# Reshaping a helical minibinder against a halobacterial ester cyclase

A tryptophan, with its broad two-ring side chain, is the most distinctive residue of this site on an ester cyclase from Halobacteria. It lies on a strand, in a largely nonpolar surface that extends across neighboring loops and helices. The binder is a 68-residue miniprotein with two helices.

Target sequence: MTVRDAELRAVVRRDVVDVWGEGDVDVLDEIVAPDIVIHEPSAQDDVEGRDSYRELVETYRTAFPDYDTTVETVTTDEDTAMVRYTARGTNDGEFMGMAPTGRSVVATGMEQFRVADGVIAEKWSLFDTLGLLQQLDVVPGIEELVRRAADS

Starting binder sequence: SVEEDIAFYKALIEFAKKEKENQQKFMKEVGDPSPEMEEFFNSLQAVLDIYIALGEIALKKAEEKKAS

Predicted complex (target, then binder):
């Protein structure tokens, strides 16, 4: 384990755990570049800049006030880190225009980080959005959908 | 109602197809994804494919009910 690898692991863990898991959004001032870019398939546009990233975090934590994360794996290569994590929470607030469901969810995500000058400069987020929606009962599970396809 | 079912299945299929395409575009933009990320992507794509296939069957049947 090199000093650089340890530094990469430390900074990306602060993002996943301190910011997302604990809601300490002031940590973003320490760990992300002012012009950070976050890429996410479910979003219409990339998230650009610290202020927009803070708003993204706050959106999810409003919908899931008890949002919490567990880092499952961290892999590093040069200036890149890959994190697989488990996120959990209870939908006690408005989410994507939907009233709270009161349901608890557990979902997996994967993050790829590019770190430059000791801070996160770019982030690629791949998240099990469909699994989340299924657990919130916004879409039926596969068993229920099979039943509807057979009966309809 | 049959109309509500049709609207729901159309929305579900449209969502799943769009998410599938966005994930594919995302993976191209990542460039050189890790094997672990590729496996996760493939698993998400497979579930989306199942939702599209079943949704299209349910939609077709709902449209047949409306026409009869």
């Amino acid at each position: 384990m090199t000093v650089r690898d340890a530094e990469l692991r430390a900074v990306v863990r602060r993002d996943v755990v301190d910011v997302w898991g604990e809601g300490d959004v002031d940590v973003l001032d320490e760990i992300v570049a002012p012009d950070i870019v976050i890429h996410e398939p479910s979003a219409q546009d990339d998230v650009e800049g610290r202020d927009s990233y803070r708003e993204l975090v706050e959106t999810y934590r409003t919908a899931f006030p008890d949002y919490d994360t567990t880092v499952e794996t961290v892999t590093t290569d040069e200036d890149t880190a890959m994190v697989r994590y488990t996120a959990r929470g209870t939908n006690d607030g408005e989410f994507m225009g939907m009233a709270p469901t009161g349901r608890s969810v557990v979902a997996t995500g994967m993050e790829q980080f590019r770190v430059a000058d000791g801070v996160i400069a770019e982030k690629w987020s791949l998240f099990d959005t469909l699994g989340l929606l299924q657990q919130l009962d916004v879409v039926p599970g596969i068993e229920e959908l099979v039943r509807r396809a057979a009966d309809s | 109602s049959v109309e509500e079912d049709i609207a729901f299945y159309k929305a579900l299929i449209e969502f799943a197809k769009k998410e599938k395409e966005n994930q594919q575009k995302f993976m191209k933009e990542v460039g050189d994804p890790s094997p672990e990320m590729e496996e996760f992507f493939n698993s998400l794509q497979a579930v989306l494919d199942i939702y599209i296939a079943l949704g299209e069957i349910a939609l077709k049947k709902a449209e047949e009910k409306k026409a009869s």

All structures and binding effects here are computed estimates that experiments would have to confirm.

At the start, the binder's first helix sets F26 against target P41, W124, S125 and L126, while F8 and L12 meet target P140 and V139. Its second helix runs from target M82 and M110 past L130 to A149. Each mutant is compared with the parent, meaning the best design so far, and substitutions always refer to the binder.

## Q23R

Binder Q23, in the first helix, rests against target P41 and L126. When it comes to Q23R, predicted binding gets worse, and the parent stays. Arginine keeps those neighbors and adds a hydrogen bond to the backbone of target F127, while binder E36 loses its packing with target R84. Fitting a larger side chain beside these nonpolar residues may cost more than the bond returns.

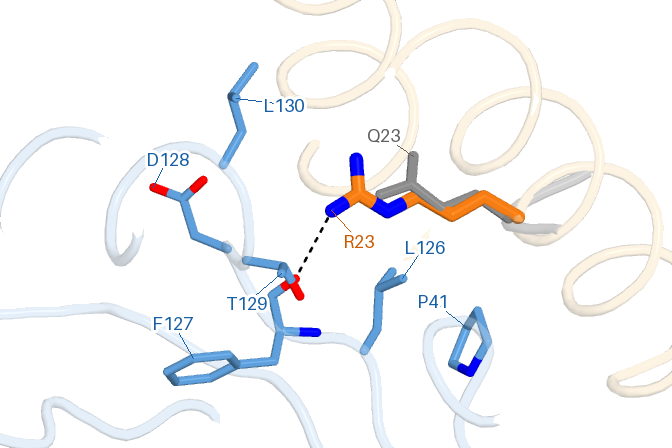
Q23R near target P41, L126 and F127, with the old side chain gray, the new one orange and target residues blue. Here and below, any dashes link polar atoms that lie close in one sampled model; the discussion ignores those that don't recur across predictions.

## V30L

Binder V30, further along the first helix, only grazes target Q112. For this binder, V30L is predicted to help binding, and the mutant becomes the parent. Leucine reaches target W124, and binder M37 gains contact with target L126, although E36 draws away from target R84. The extra length probably lets leucine cover part of the tryptophan ring that valine cannot reach.

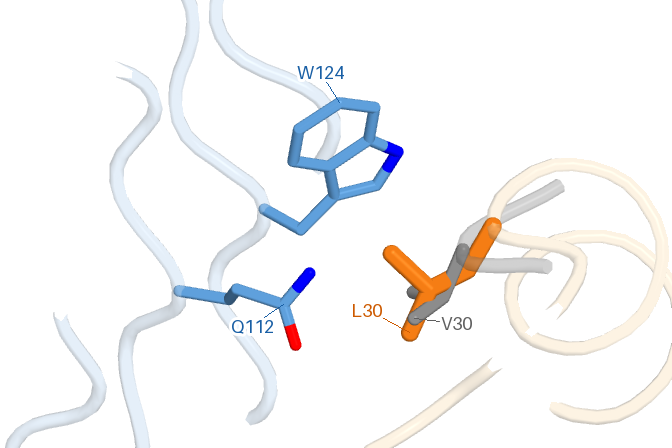
V30L with target Q112 and W124.

## A16L

Binder A16, in the first helix, makes no lasting contact with the target. Looking at A16L, the computed binding verdict is neutral, so alanine stays. Leucine meets target L130, and binder Y51 gains hydrogen bonds to target Q134 and the I142 backbone. These contacts look suitable, and they do not explain the lack of benefit.

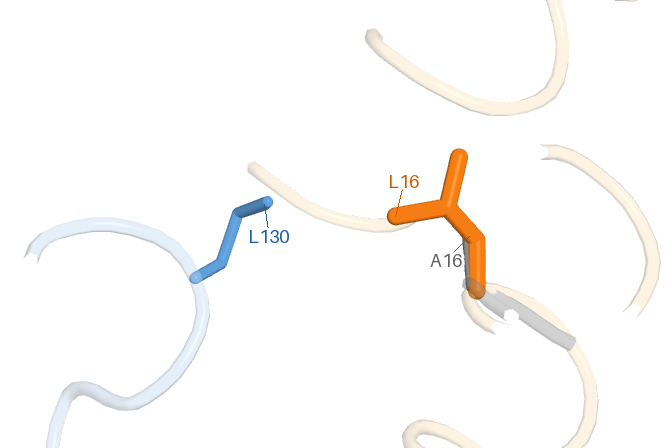
A16L with target L130.

## E19R+L30I+F40L+G55Q

In the first helix, binder E19 hydrogen-bonds to target S42 and L30 leans on target W124. In the second, F40 covers target T108, G109, M110 and L126, while G55 brushes target L145. Binding-wise, this variant is predicted to be severely impaired, and it is dropped. Its position on the target is too uncertain to read contacts from. Reversing a charge while reshaping nonpolar anchors could disrupt the fit, but no single substitution can be blamed.

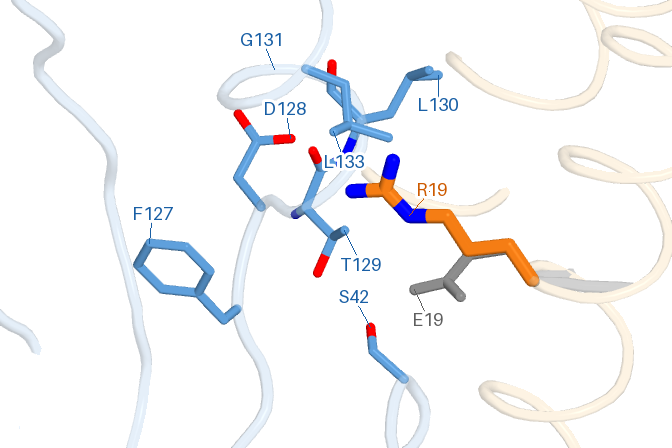
E19R near target S42, F127, D128 and T129, with the mutant laid onto the parent's pose.

## K65E

Binder K65, near the end of the second helix, has only marginal contact with target D151. Relative to the parent, K65E leaves the modelled association essentially unaltered and is not kept. Glutamate finds no stable partner. Tolerance of a charge reversal beside an aspartate suggests that this position is mostly exposed to water.

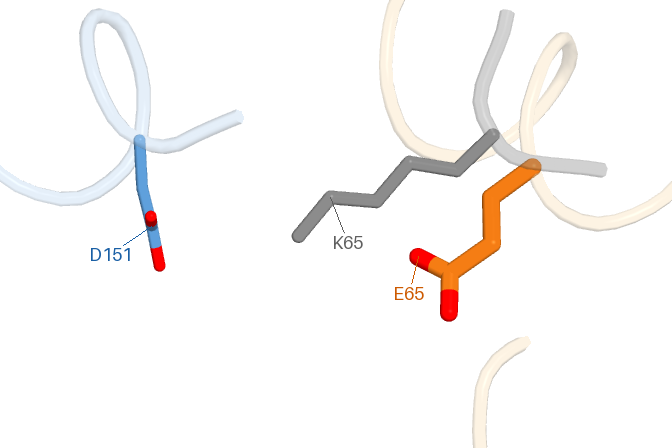
K65E with target D151.

## E36Y

Binder E36, early in the second helix, touches target M110. In this model, E36Y appears to leave the binder no better or worse at binding, so the parent stands. Tyrosine spreads over target T73, T75, M82 and M110, and binder D32 and S34 gain backbone hydrogen bonds to target Q112. Binder L48, however, loses target L130. The changes may cancel, or this edge of the interface may contribute little.

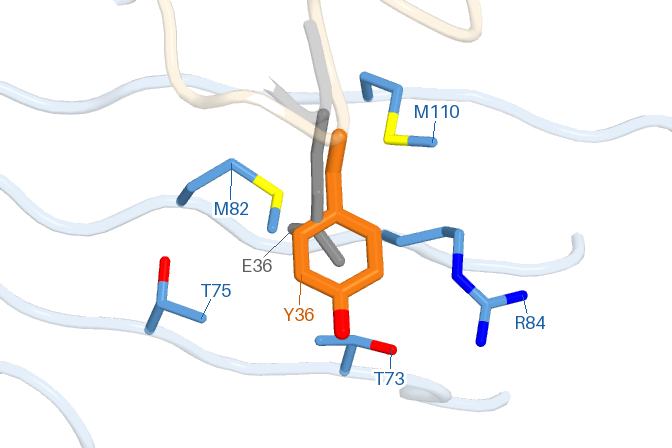
E36Y with target T73, T75, M82, R84 and M110.

## A58L

Binder A58, in the second helix, sits against target A149. When it comes to A58L, predicted binding stays about where it was, and the substitution is set aside. Leucine adds target L145 and R148, but binder L12 loses L145 and binder I57 loses A149. Binder Y9 trades packing against R148 for a hydrogen bond. The larger side chain seems mainly to redistribute contacts.

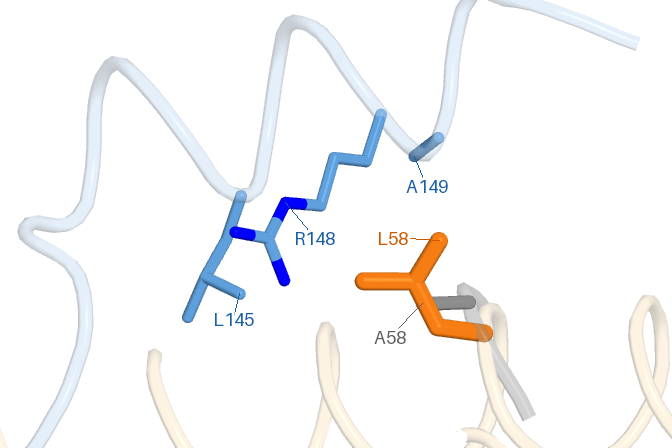
A58L with target L145, R148 and A149.

## F15W

Binder F15, in the first helix, lies against target L133. For this binder, F15W is expected to help binding, and it joins V30L in the parent. Tryptophan spans target T129, L130 and L133. Binder L12 shifts from target L145 toward P140, and binder I50 loses target I142. The wider ring likely shields more of this largely nonpolar helix surface from water, outweighing those losses.

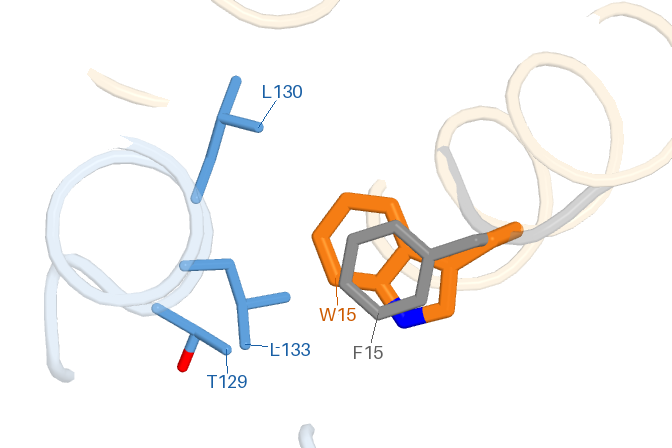
F15W with target T129, L130 and L133.

## E36M

In the present parent, binder E36 touches target M82 and M110. Looking at E36M, the predicted binding verdict is neutral, and glutamate remains. Methionine keeps both contacts and extends to target T73. Its nonpolar chain suits the neighboring methionines, yet, as with tyrosine, covering more of this patch seems to be worth little.

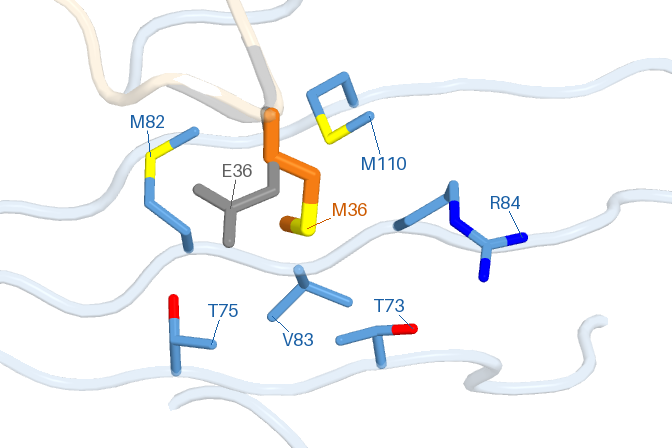
E36M with target T73, M82, R84 and M110.

## E19G+S34D+A58P+K61T

Binder E19 hydrogen-bonds to target S42, and S34, in the loop between the helices, skims target M82 and Q112. In the second helix, A58 meets target R148 and A149, while K61 lies along target A149, A150 and D151. Binding-wise, the mutant is computed to be heavily impaired and is discarded.

G19 loses the hydrogen bond, P58 retains only A149, and T61 moves to target S152. Binder Y9, L12 and Q23 also lose contacts. Gains elsewhere, including a backbone hydrogen bond from D34 to Q112 and a salt bridge from binder E36 to target R84, do not compensate. Glycine and proline both tend to destabilize helices, a plausible cause that this combination cannot isolate.

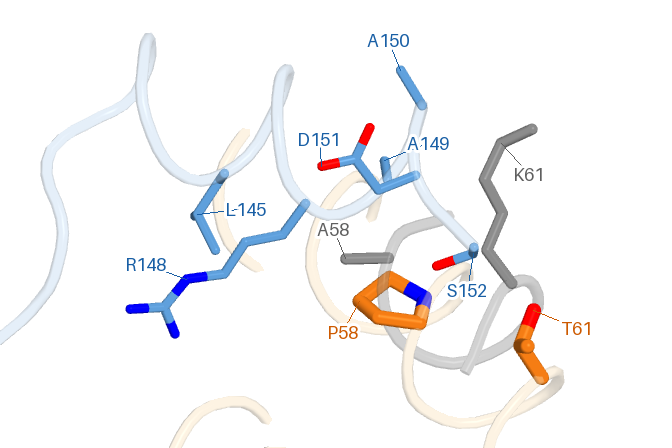
K61T and A58P with target R148, A149, A150, D151 and S152.

## G55S

Binder G55, in the second helix, is just within reach of target L145. Relative to the parent, G55S does not appreciably alter the predicted association, so glycine stays. Serine likewise only grazes L145, and binder K61 loses its packing with target A150. A small hydroxyl presumably offers little to a leucine.

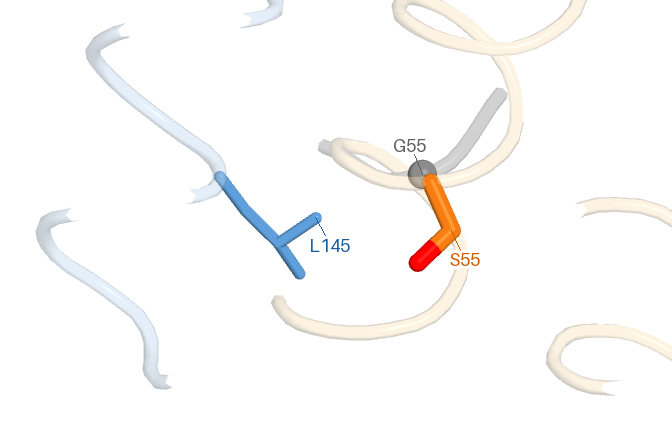
G55S with target L145.

## A16L+E36M+Y51V+A58L

Binder A16 has no stable partner, E36 touches target M82 and M110, and A58 touches target R148 and A149. Binder Y51, midway along the second helix, contacts target L130, P140, I142 and L145 and hydrogen-bonds to the P140 backbone. In this model, the combination appears to leave the binder better at binding, and all four substitutions enter the parent.

L16 reaches target L130, M36 adds target T73, and L58 adds target L145. V51 keeps L130 and I142 but gives up the rest, including the hydrogen bond. Binder K61 gains a hydrogen bond to the target A149 backbone, while binder Y9, L12 and F26 each lose some packing.

A16L, E36M and A58L were each neutral alone in earlier parents. Perhaps shrinking position 51 lets the leucines settle better, but Y51V is untested alone, so the credit belongs to the set.

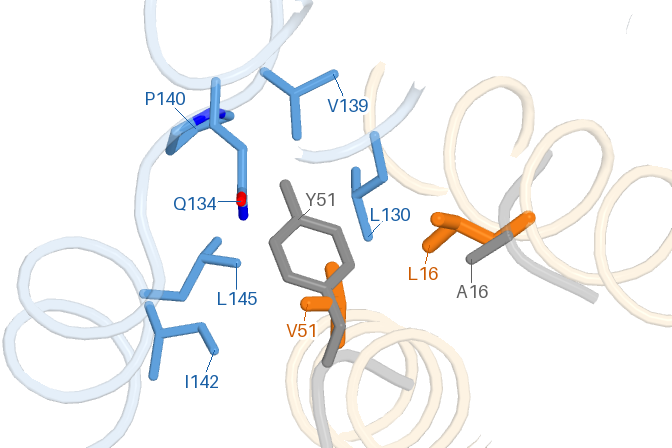
Y51V and A16L with target L130, P140, I142 and L145.

## M36V

Binder M36 now lies across target T73, M82 and M110. When it comes to M36V, modelled binding stays about level, and methionine is retained. Valine reaches only M110. With glutamate, tyrosine, methionine and valine giving similar results in their respective comparisons, position 36 looks permissive.

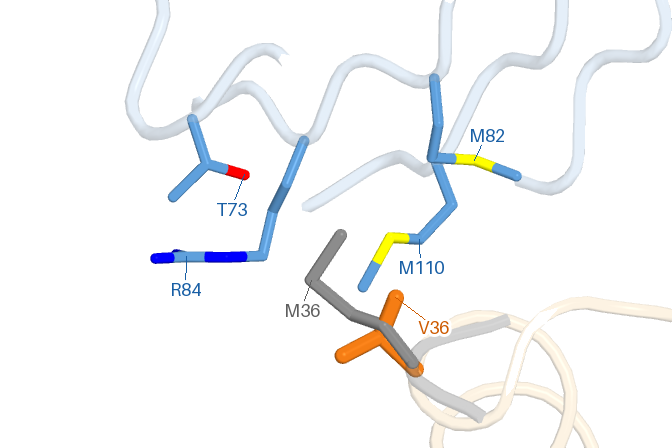
M36V with target T73, M82, R84 and M110.

## Q23F

Binder Q23 still rests against target P41 and L126. For this binder, Q23F is predicted to hinder binding and is not adopted. Phenylalanine touches the same residues, so the contacts alone do not explain the decline. Since arginine also fared worse, the position may have little room for anything larger than glutamine, charged or nonpolar.

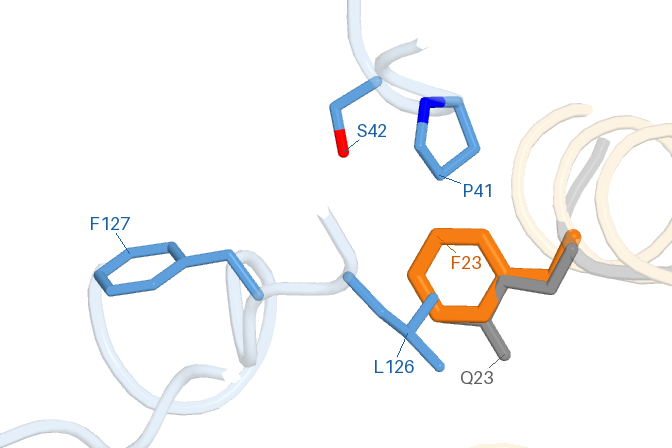
Q23F with target P41, S42, L126 and F127.

## L30F+P35K+V51R+A53E

Binder L30 leans on target W124, and V51 on target L130 and I142. Binder P35 and A53, both in the second helix, have no persistent target contacts. Looking at this combination, the computed binding verdict is strongly unfavorable, and the parent is kept.

F30 adds target Q112, while K35 and E53 remain unengaged. R51 extends to target G141 and L145 and hydrogen-bonds to target Q134. In the first helix, binder W15 loses target T129, E19 loses packing with target S42, and N22 loses its hydrogen bond to the target P41 backbone. A charge among nonpolar residues at position 51 is a possible cause, though the substitutions cannot be separated.

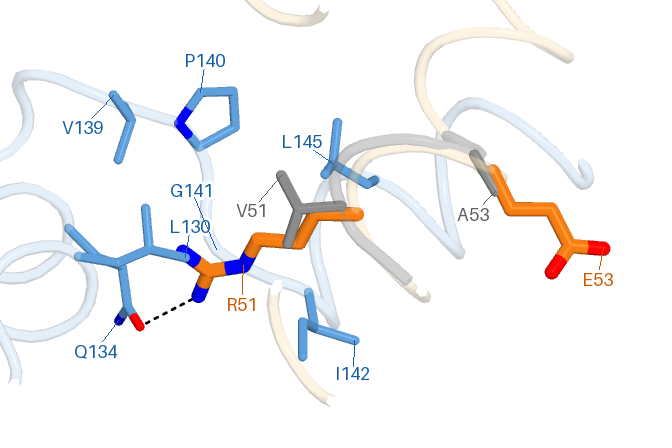
V51R and A53E with target L130, Q134, G141, I142 and L145.

## I50A

Binder I50, in the second helix, touches target I142. Binding-wise, the I50A variant is predicted to be essentially unchanged, and isoleucine stays. Alanine loses the contact, while binder V51 picks up target L145 and M36 picks up target R84. The lost contact may be peripheral, or offset by these adjustments.

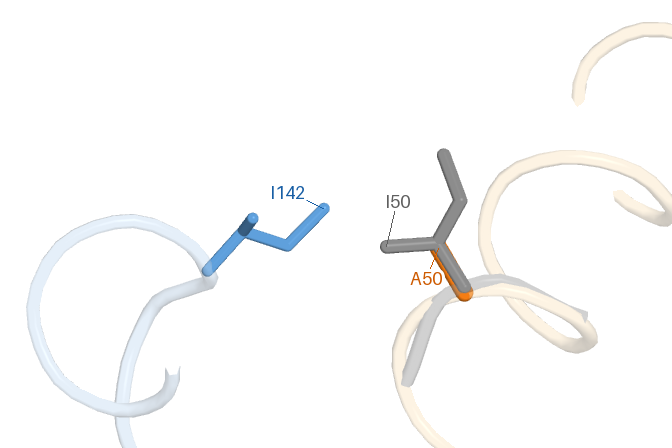
I50A with target I142.

## N22Q

Binder N22, in the first helix, sits against target P41 and hydrogen-bonds to its backbone. Relative to the parent, N22Q leaves the expected association much the same and is not carried forward. The longer amide keeps the packing without the bond, and binder M36 gains target R84. That hydrogen bond probably contributes little, since water can take its place.

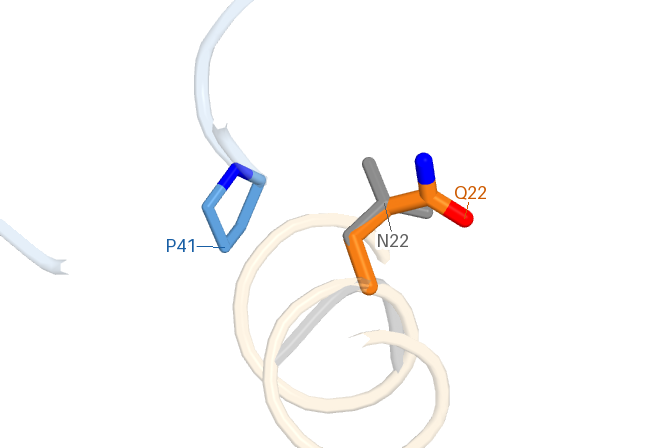
N22Q with target P41.

## F40M

Binder F40 covers target T108, G109, M110 and L126. In this model, F40M appears to leave the binder no better or worse at binding, so phenylalanine remains. Methionine keeps these contacts and adds target F127, while binder M36 gains target R84 and L48 loses target L130. Nonpolar coverage seems to matter more here than an aromatic ring.

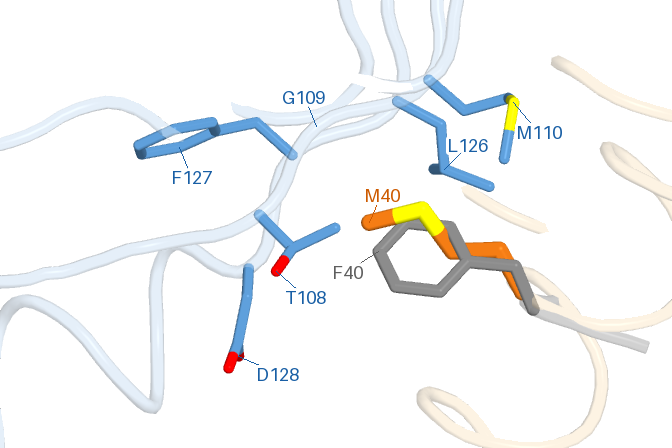
F40M with target T108, G109, M110, L126 and F127.

## What the target wants from a binder

The best design overall carries F15W+A16L+V30L+E36M+Y51V+A58L. It is predicted to bind far better than the starting design, with a confidently modelled interface.

Final binder sequence: SVEEDIAFYKALIEWLKKEKENQQKFMKELGDPSPMMEEFFNSLQAVLDIVIALGEILLKKAEEKKAS

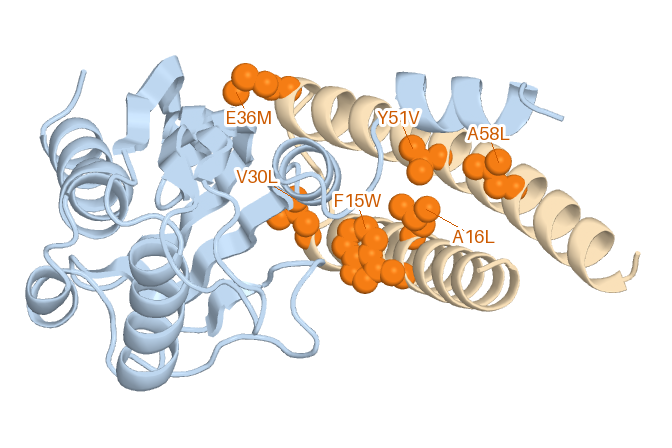
The final complex, with the target pale blue, the binder pale orange and side chains that differ from the start as orange spheres.

The predictions favor nonpolar coverage of two regions. On the target's strands, binder F26 and L30 cover W124, while M37 and F40 cover M110 and L126. Leucine beats valine at position 30, and phenylalanine or methionine serves at 40. On the target's helices, tryptophan at binder position 15 spans T129, L130 and L133. Binder L16, V51 and L58, favored as a set with M36, join L48 and L54 along the surface from target L130 to A149.

Binder Y9, E19, N22 and K61 supply hydrogen bonds, though the one from N22 appears dispensable. Positions 36, 50, 55 and 65 tolerate the substitutions tried singly.

The predictions favor keeping glutamine at binder position 23 over larger side chains. Less certainly, because the evidence comes from combined substitutions, they favor keeping E19, avoiding new glycines or prolines within the helices, and avoiding a charge at position 51. Extra contacts alone are a poor guide to predicted binding, so judge each by what its neighbors give up.